# Side-chain requirements of a minibinder against a fungal nuclease-family protein

A phenylalanine projects from one helix of the target, a PD-(D/E)XK nuclease superfamily protein from *Neocallimastix californiae*, and the starting design, a helical minibinder of 64 residues, gathered several side chains around it. Every structure and binding outcome described here was computed, and none was measured.

Target sequence: MQHFYNMIKNSDEMLEVTLHKNVKRMCEILDISPMEKISPGDRVDHGNLKRFIDYLYFNARTKYNIEEESPCGHGRVDIIFRPKKKNKVNGEIIIIELKVNSTAKEAIKQIHQKKYYNGLKKKGYYGNILLIGINYDQKKVKYSCVIEEYNNNMKLLLTSESGAERKRRNELEFDGQYKRLRSSRRKP

Starting binder sequence: EEDSDLDEDTDPADLPQMRKTFMEMMELLKKEFGPEFFKFPYNSNMSASEMFKLFKEFKEHFAQ

Computed backbone of the complex, before any changes:
Amino acid sequence: MQHFYNMIKNSDEMLEVTLHKNVKRMCEILDISPMEKISPGDRVDHGNLKRFIDYLYFNARTKYNIEEESPCGHGRVDIIFRPKKKNKVNGEIIIIELKVNSTAKEAIKQIHQKKYYNGLKKKGYYGNILLIGINYDQKKVKYSCVIEEYNNNMKLLLTSESGAERKRRNELEFDGQYKRLRSSRRKP
Amino acid sequence: EEDSDLDEDTDPADLPQMRKTFMEMMELLKKEFGPEFFKFPYNSNMSASEMFKLFKEFKEHFAQ
């Protein structure tokens, strides 16, 4: 059975799917991938997940320099894709944080807490910034993903989530009403 | 055709990790394809363009 070969064929698609913020297709590719076959019988840990992501994005190195565990902001980012020199001005930066048995939103939260995107303009990167959280739920054997796209001034342009594509229609009118109902979820 | 832009645009600091990942992927493919894989010689010192050319050739050979 050619599980790893099928993963490599799917990786030709993965970068383009990511750049188009198609979280549904990203999760489909991740869910059919043979991570448990790479380490049969072992519990999936953060390191195994990172190796798997590295294989799945290997072809992205035609357009990106990929750094892992890179000092950024106030910590070390799991994975950052920096456009190669010929695309540096307009190419997007991709920042990926990985979780196991947590949530994709917690991964996004960590990116914001650590500010992994700080200093990119000083380094000559002016394209949009994709923040990506990927979680693997070992009990459900299922991936979930969140992409937030920002411009180079960190203005949010788009949010996409696995299984819930409905982006909150722009801000409800929040008015002079300052008292906040605590929401168990984000606010529009 | 050789893609010299890819090799020139590849940060030399990225090559060690790229090669490590490449060798891991080739070993997994070798396990899946057995003797058929010996038609695709590789080594740990290949350039970025050489590594991608080999994957392209491999995928084309088995695209049936």
């Amino acid at each position: 059975m050619q599980h790893f070969y099928n993963m490599i064929k799917n990786s030709d698609e993965m970068l383009e799917v990511t750049l188009h913020k198609n979280v549904k297709r990203m999760c489909e590719i991740l869910d059919i991938s043979p991570m448990e076959k790479i380490s049969p019988g072992d519990r999936v840990d953060h390191g195994n997940l990172k190796r798997f992501i590295d294989y799945l994005y290997f072809n992205a190195r035609t357009k990106y320099n990929i750094e892992e565990e890179s000092p950024c902001g106030h910590g070390r980012v799991d994975i950052i894709f920096r456009p190669k020199k010929k695309n540096k001005v307009n190419g997007e930066i991709i920042i990926i944080e990985l979780k196991v048995n947590s949530t994709a939103k917690e991964a996004i939260k960590q990116i914001h807490q650590k500010k992994y995107y700080n200093g990119l303009k000083k380094k000559g990167y002016y394209g949009n910034i994709l923040l990506i959280g990927i979680n693997y739920d070992q009990k459900k054997v299922k991936y979930s993903c969140v992409i937030e796209e920002y411009n180079n001034n960190m203005k949010l342009l788009l949010t996409s989530e696995s299984g819930a594509e409905r982006k909150r229609r722009n801000e409800l009118e929040f008015d002079g009403q300052y008292k906040r109902l605590r929401s168990s979820r984000r606010k529009p | 055709e050789e893609d010299s832009d890819l090799d020139e645009d590849t940060d030399p600091a990225d090559l060690p990790q790229m090669r490590k990942t490449f060798m891991e992927m080739m070993e997994l493919l070798k396990k899946e394809f057995g003797p058929e894989f010996f038609k695709f010689p590789y080594n740990s010192n290949m350039s970025a363009s050489e590594m991608f050319k080999l994957f392209k050739e491999f995928k084309e050979h088995f695209a049936q």

That phenylalanine, target F58, lay against binder M18, T21, F22, M25, F52 and F55. The binder's second helix continued across target Y55 toward F4 and Y5 in the N-terminal helix, which its fourth helix also reached. Its first helix met target K84, K85 and K86. All mutations were in the binder, and each mutant was made from, and compared with, the current lead, initially the starting design.

## 1. L29→P + E32→P + F62→Y

This mutant was a far poorer predicted binder and yielded no reliable pose. Binder L29 had rested on target F4, Y5 and I8, E32 had hydrogen-bonded to the backbone of target H3, F4 and Y5, and F62 had touched target Y5. Two prolines probably disrupted the second helix as well as removing useful side chains.

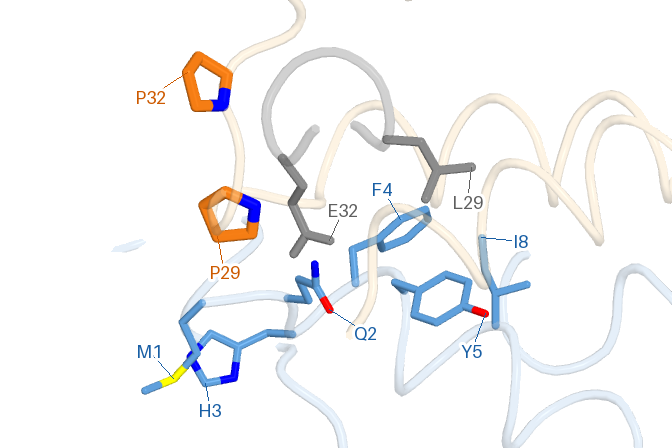
E32→P and L29→P overlaid on the earlier pose near target H3, F4, Y5 and I8, with old side chains gray, new ones orange and target residues blue. Dashes in these pictures mark polar contacts in a single prediction; the description keeps to bonds found in a majority of the models.

## 2. T21→I + F55→L

The modelled interface improved, and this mutant became the current lead. In the second helix, isoleucine gave up threonine's hydrogen bond to target D54 but still lay against target D54, Y55 and F58. In the fourth, leucine kept the contact with target F58. Binder Q17 also gained a hydrogen bond to target E68. Aliphatic groups may have fitted the aromatic patch better, although neither mutation was tested alone.

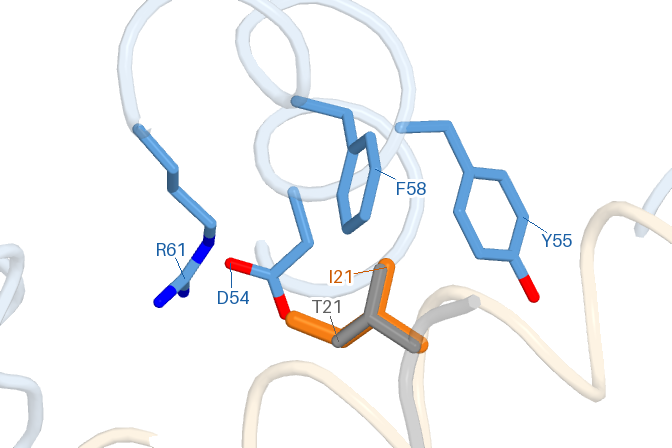
T21→I beside target D54, Y55, F58 and R61.

## 3. A13→E + L28→H

Predicted binding was essentially unchanged, and the current lead stayed. Neither residue at position 13 made lasting contact. Histidine 28 remained on target F4 but exchanged target Y55 for I38, while binder D5 lost its salt bridge to target K86. Position 28 apparently tolerated a polar ring.

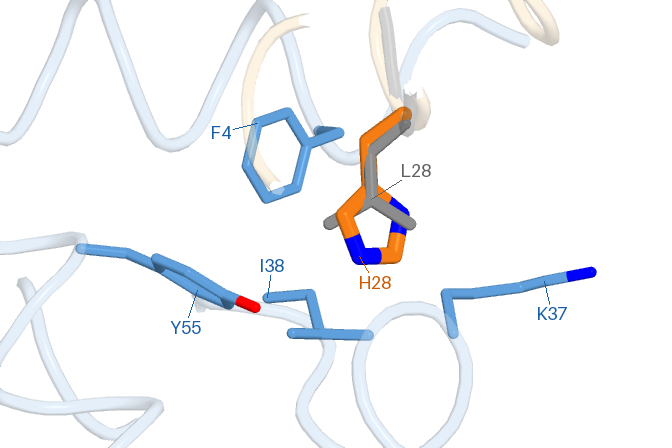
L28→H among target F4, I38 and Y55.

## 4. M18→Q + K59→E

This mutant performed on a par with the current lead in silico and was not retained. Glutamine 18 preserved methionine's contacts with target F58 and R61. Glutamate 59 only grazed the target, losing a salt bridge to target D12 and a backbone hydrogen bond to target Y5. Those interactions were either dispensable or offset, perhaps by a new bond from binder D9 to the target K86 backbone.

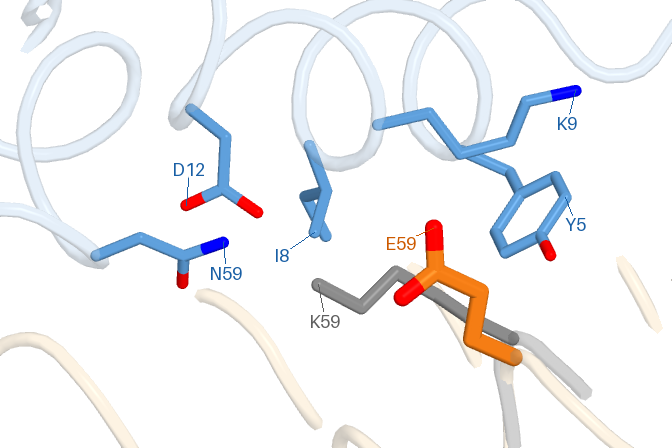
K59→E near target Y5, K9 and D12.

## 5. Q17→R + H61→Y

The pair was predicted to leave binding much as it was, so the current lead stood. Arginine 17 replaced a hydrogen bond to target E68 with a salt bridge but also approached target R61, and attraction and repulsion may have cancelled. Binder position 61, in the fourth helix, had no persistent contact before or after.

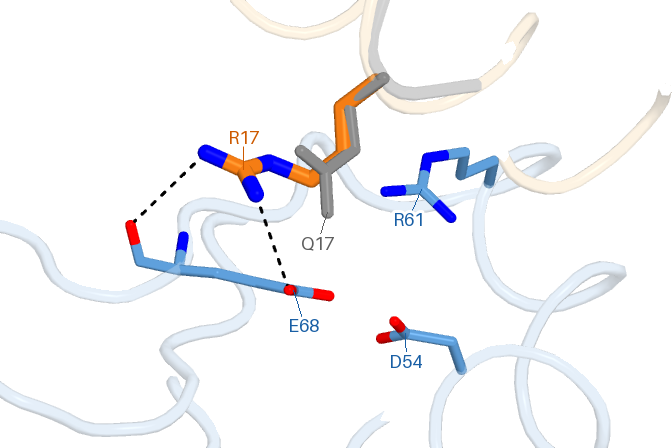
Q17→R near target D54, R61 and E68.

## 6. D14→E + L28→H + F33→K

There was no clear predicted gain or loss, and the mutations were set aside. Glutamate 14 kept the salt bridge to target R61 and reached target N65, while histidine 28 retained target F4 and Y55. Lysine 33 stayed against target Q2 and Y5 and added a hydrogen bond to the glutamine, suggesting that a long aliphatic stem could stand in for the ring.

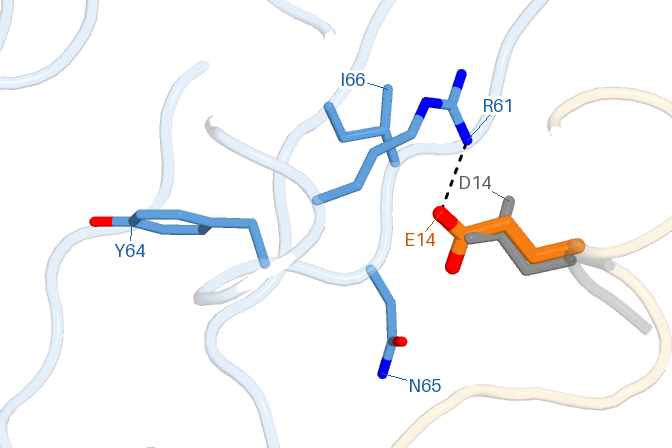
D14→E beside target R61, N65 and I66.

## 7. D11→E + E24→M + L55→S

These mutations were predicted to impair binding and were discarded. Methionine 24 lay against target R51 and Y55 but lacked glutamate's hydrogen bond to the tyrosine. Serine 55 no longer reached target F58, and loop position 11 lost a marginal contact with target N65. Binder L6 and D9 also shed contacts. Lost hydrophobic cover and the missing hydrogen bond were both plausible causes.

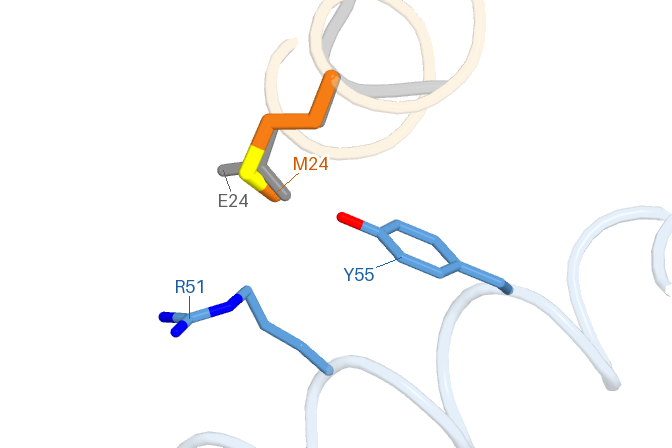
E24→M beside target R51 and Y55.

## 8. E32→Q + K59→L + F62→L

The mutant underperformed severely in silico, with no dependable pose, and the current lead remained. Binder K59 had already been replaced without evident cost, and F62 only brushed target Y5, so suspicion fell on E32. A carboxylate is well suited to capping the free backbone amides at the start of a helix, here target H3, F4 and Y5. Glutamine has a similar shape but lacks the charge and one acceptor oxygen.

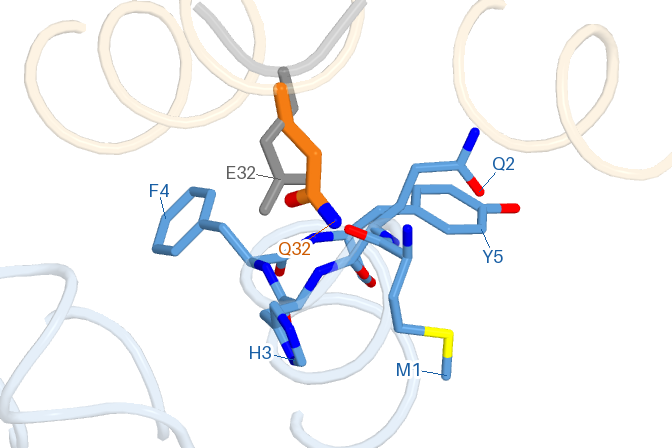
E32→Q overlaid on the earlier pose beside target Q2, H3, F4 and Y5.

## 9. L6→N + F58→N + A63→Q

A large predicted loss followed, and the mutant, which could not be placed with confidence, was dropped. Binder L6 had leaned on target T62, while the binder's own F58 and, faintly, A63 had touched target Y5. Asparagine is polar and a poor helix former, so introducing it twice may have weakened both packing and fold.

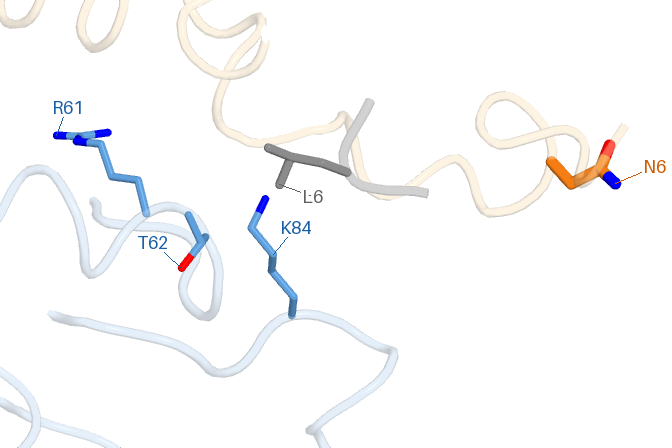
L6→N overlaid on the earlier pose near target R61, T62 and K84.

## 10. L6→T + Q17→Y + F22→Y

This combination was a poorer predicted binder and was not kept. Tyrosine 17 hydrogen-bonded to both target D54 and E68, and tyrosine 22 stayed on target F58, but threonine 6 lost target T62. The extra hydrogen bonding may have been outweighed by that loss, or by the cost of a hydroxyl in the hydrophobic cluster.

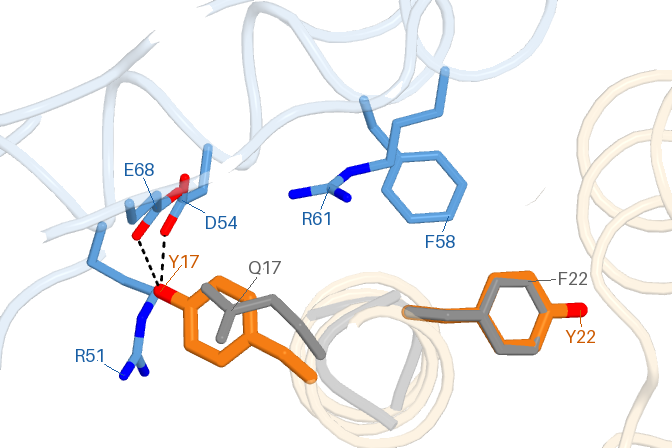
Q17→Y and F22→Y near target D54, F58 and E68.

## 11. D14→E + L28→H + F58→I

This mutant outperformed the current lead in silico and replaced it. Glutamate 14 traded the salt bridge with target R61 for contact with target N65 and a hydrogen bond to the target I66 backbone. Histidine 28 kept target F4 and Y55, whereas isoleucine 58 lost steady contact with target Y5. The first two mutations had been neutral alongside F33→K, so either F58→I helped, perhaps through internal packing, or F33→K had masked a benefit. The contacts did not settle which.

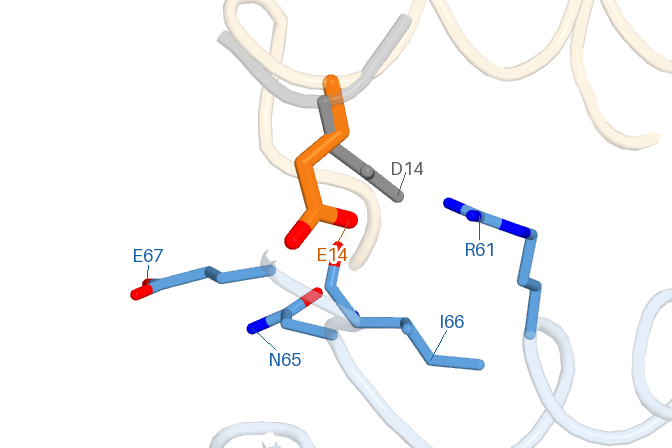
D14→E beside target R61, N65 and I66.

## 12. K20→E + F22→D + E32→V

The modelled interface deteriorated sharply, no credible pose emerged, and the current lead was kept. Glutamate 20 might have relieved repulsion between the original lysine and target R51. However, aspartate 22 put a charge where a ring had met target F58, and valine 32 could not cap the target's N-terminal helix. Either could have been decisive.

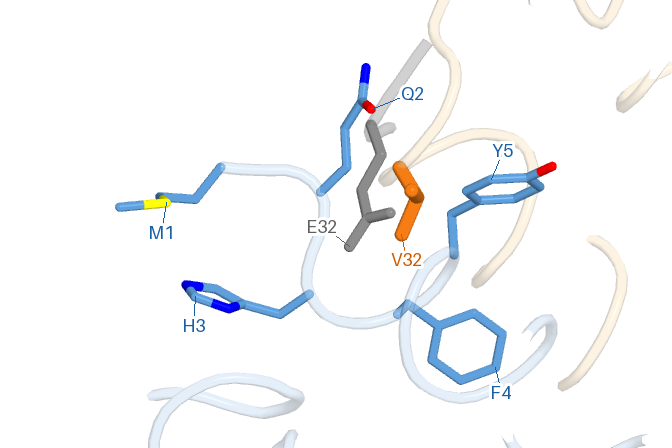
E32→V overlaid on the earlier pose near target H3, F4 and Y5.

## 13. T10→Y + Q17→D + E32→F

These changes were predicted to impair binding greatly and were rejected. Tyrosine 10, in a loop, lay against target R61 and K84 but lost the hydrogen bond to the lysine, and aspartate 17 disengaged from target E68. Phenylalanine 32 touched target M1 and Q2 without bonding to the backbone. Binder M25 and L29 lost target F4 and Y5, respectively, consistent with this end of the helix losing its anchor.

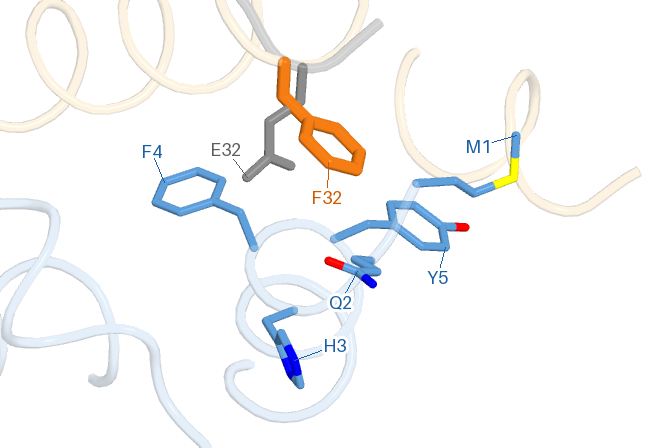
E32→F beside target M1, Q2, H3, F4 and Y5.

## 14. F22→L + L29→G + E32→V

The result was a substantial predicted loss, leaving the current lead in place. Leucine 22 scarcely reached target F58, glycine 29 only skimmed target F4, and valine 32 touched target M1 instead of capping the helix. Binder F33 and F37 moved onto target F4, which evidently did not compensate. Glycine may also have loosened the second helix.

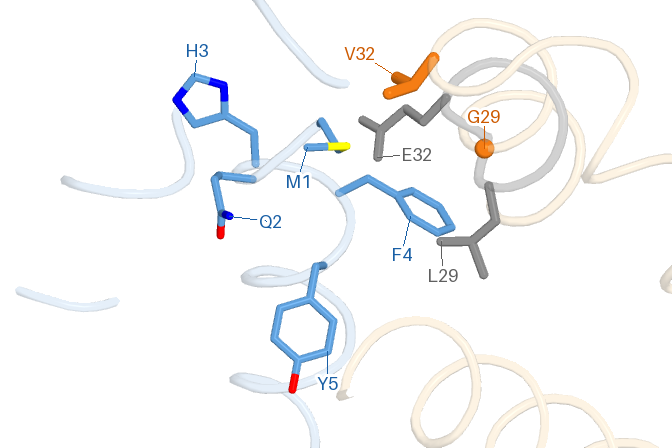
E32→V and L29→G near target M1, F4 and Y5.

## 15. E24→I + F33→Y + F52→W

This mutant was a much poorer predicted binder and was not adopted. Isoleucine 24 still touched target Y55 but lost the hydrogen bond to it and the salt bridge to target R51. Tyrosine 33 kept its neighbours, as did tryptophan 52 in the fourth helix, against target F58, N59, R61 and T62. Binder E14 lost its bond to target I66. Crowding by tryptophan was possible, but the contacts did not fully explain so large a loss.

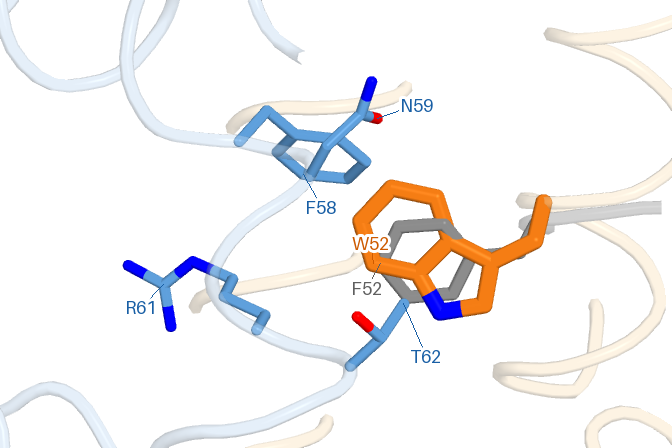
F52→W against target F58, N59, R61 and T62.

## 16. D9→L + M25→I + H28→Y

The modelled interface held about level, and the current lead was retained. Isoleucine 25 preserved contact with target F4, I8, Y55 and F58, and tyrosine 28 with target F4 and Y55. Leucine 9 gave up hydrogen bonds to target K84 and K85 and rested on target K86, suggesting that this edge was adaptable.

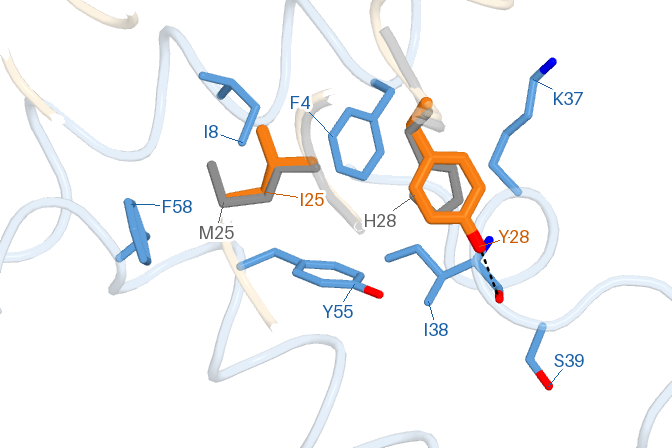
M25→I and H28→Y among target F4, I8, Y55 and F58.

## The best design and the target's preferences

The best design was the eleventh mutant, carrying D14→E + T21→I + L28→H + F55→L + F58→I. It was a better predicted binder than the starting design, with a confidently modelled interface.

Final binder sequence: EEDSDLDEDTDPAELPQMRKIFMEMMEHLKKEFGPEFFKFPYNSNMSASEMFKLLKEIKEHFAQ

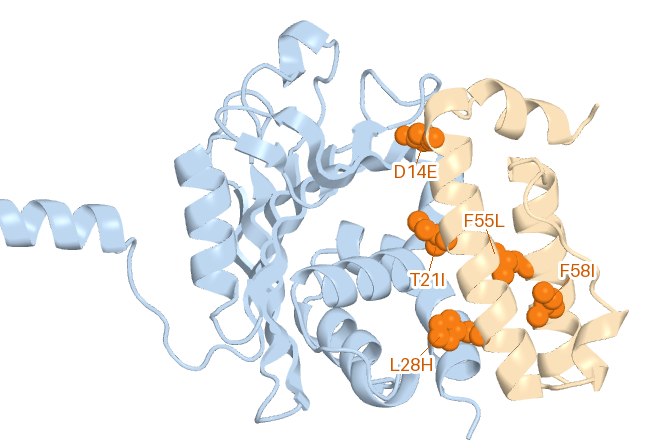
The final complex, with the target pale blue, the binder pale orange and side chains that differ from the start as orange spheres.

Because mutations always came in groups, preferences at single positions remained inferences. The predictions most consistently favored glutamate at binder position 32, capping the backbone of target H3, F4 and Y5. Every mutant lacking it suffered a large predicted loss, even with glutamine in its place.

They also favored hydrophobic cover over target F4, I8, Y55 and F58, supplied by binder I21, F22, L29, F52, L55 and methionine or isoleucine at 25. On the flanks, they favored binder E24 beside target R51 and Y55, and binder L6 against target T62. Binder positions 18, 28 and 59 accepted different chemistry, and extra polar bonds from position 17 brought no predicted gain. The changes to avoid, on this evidence, were removal of the carboxylates at 24 and 32, proline or glycine in the second helix, small or charged replacements at 22 and 55, and possibly extra bulk at 52.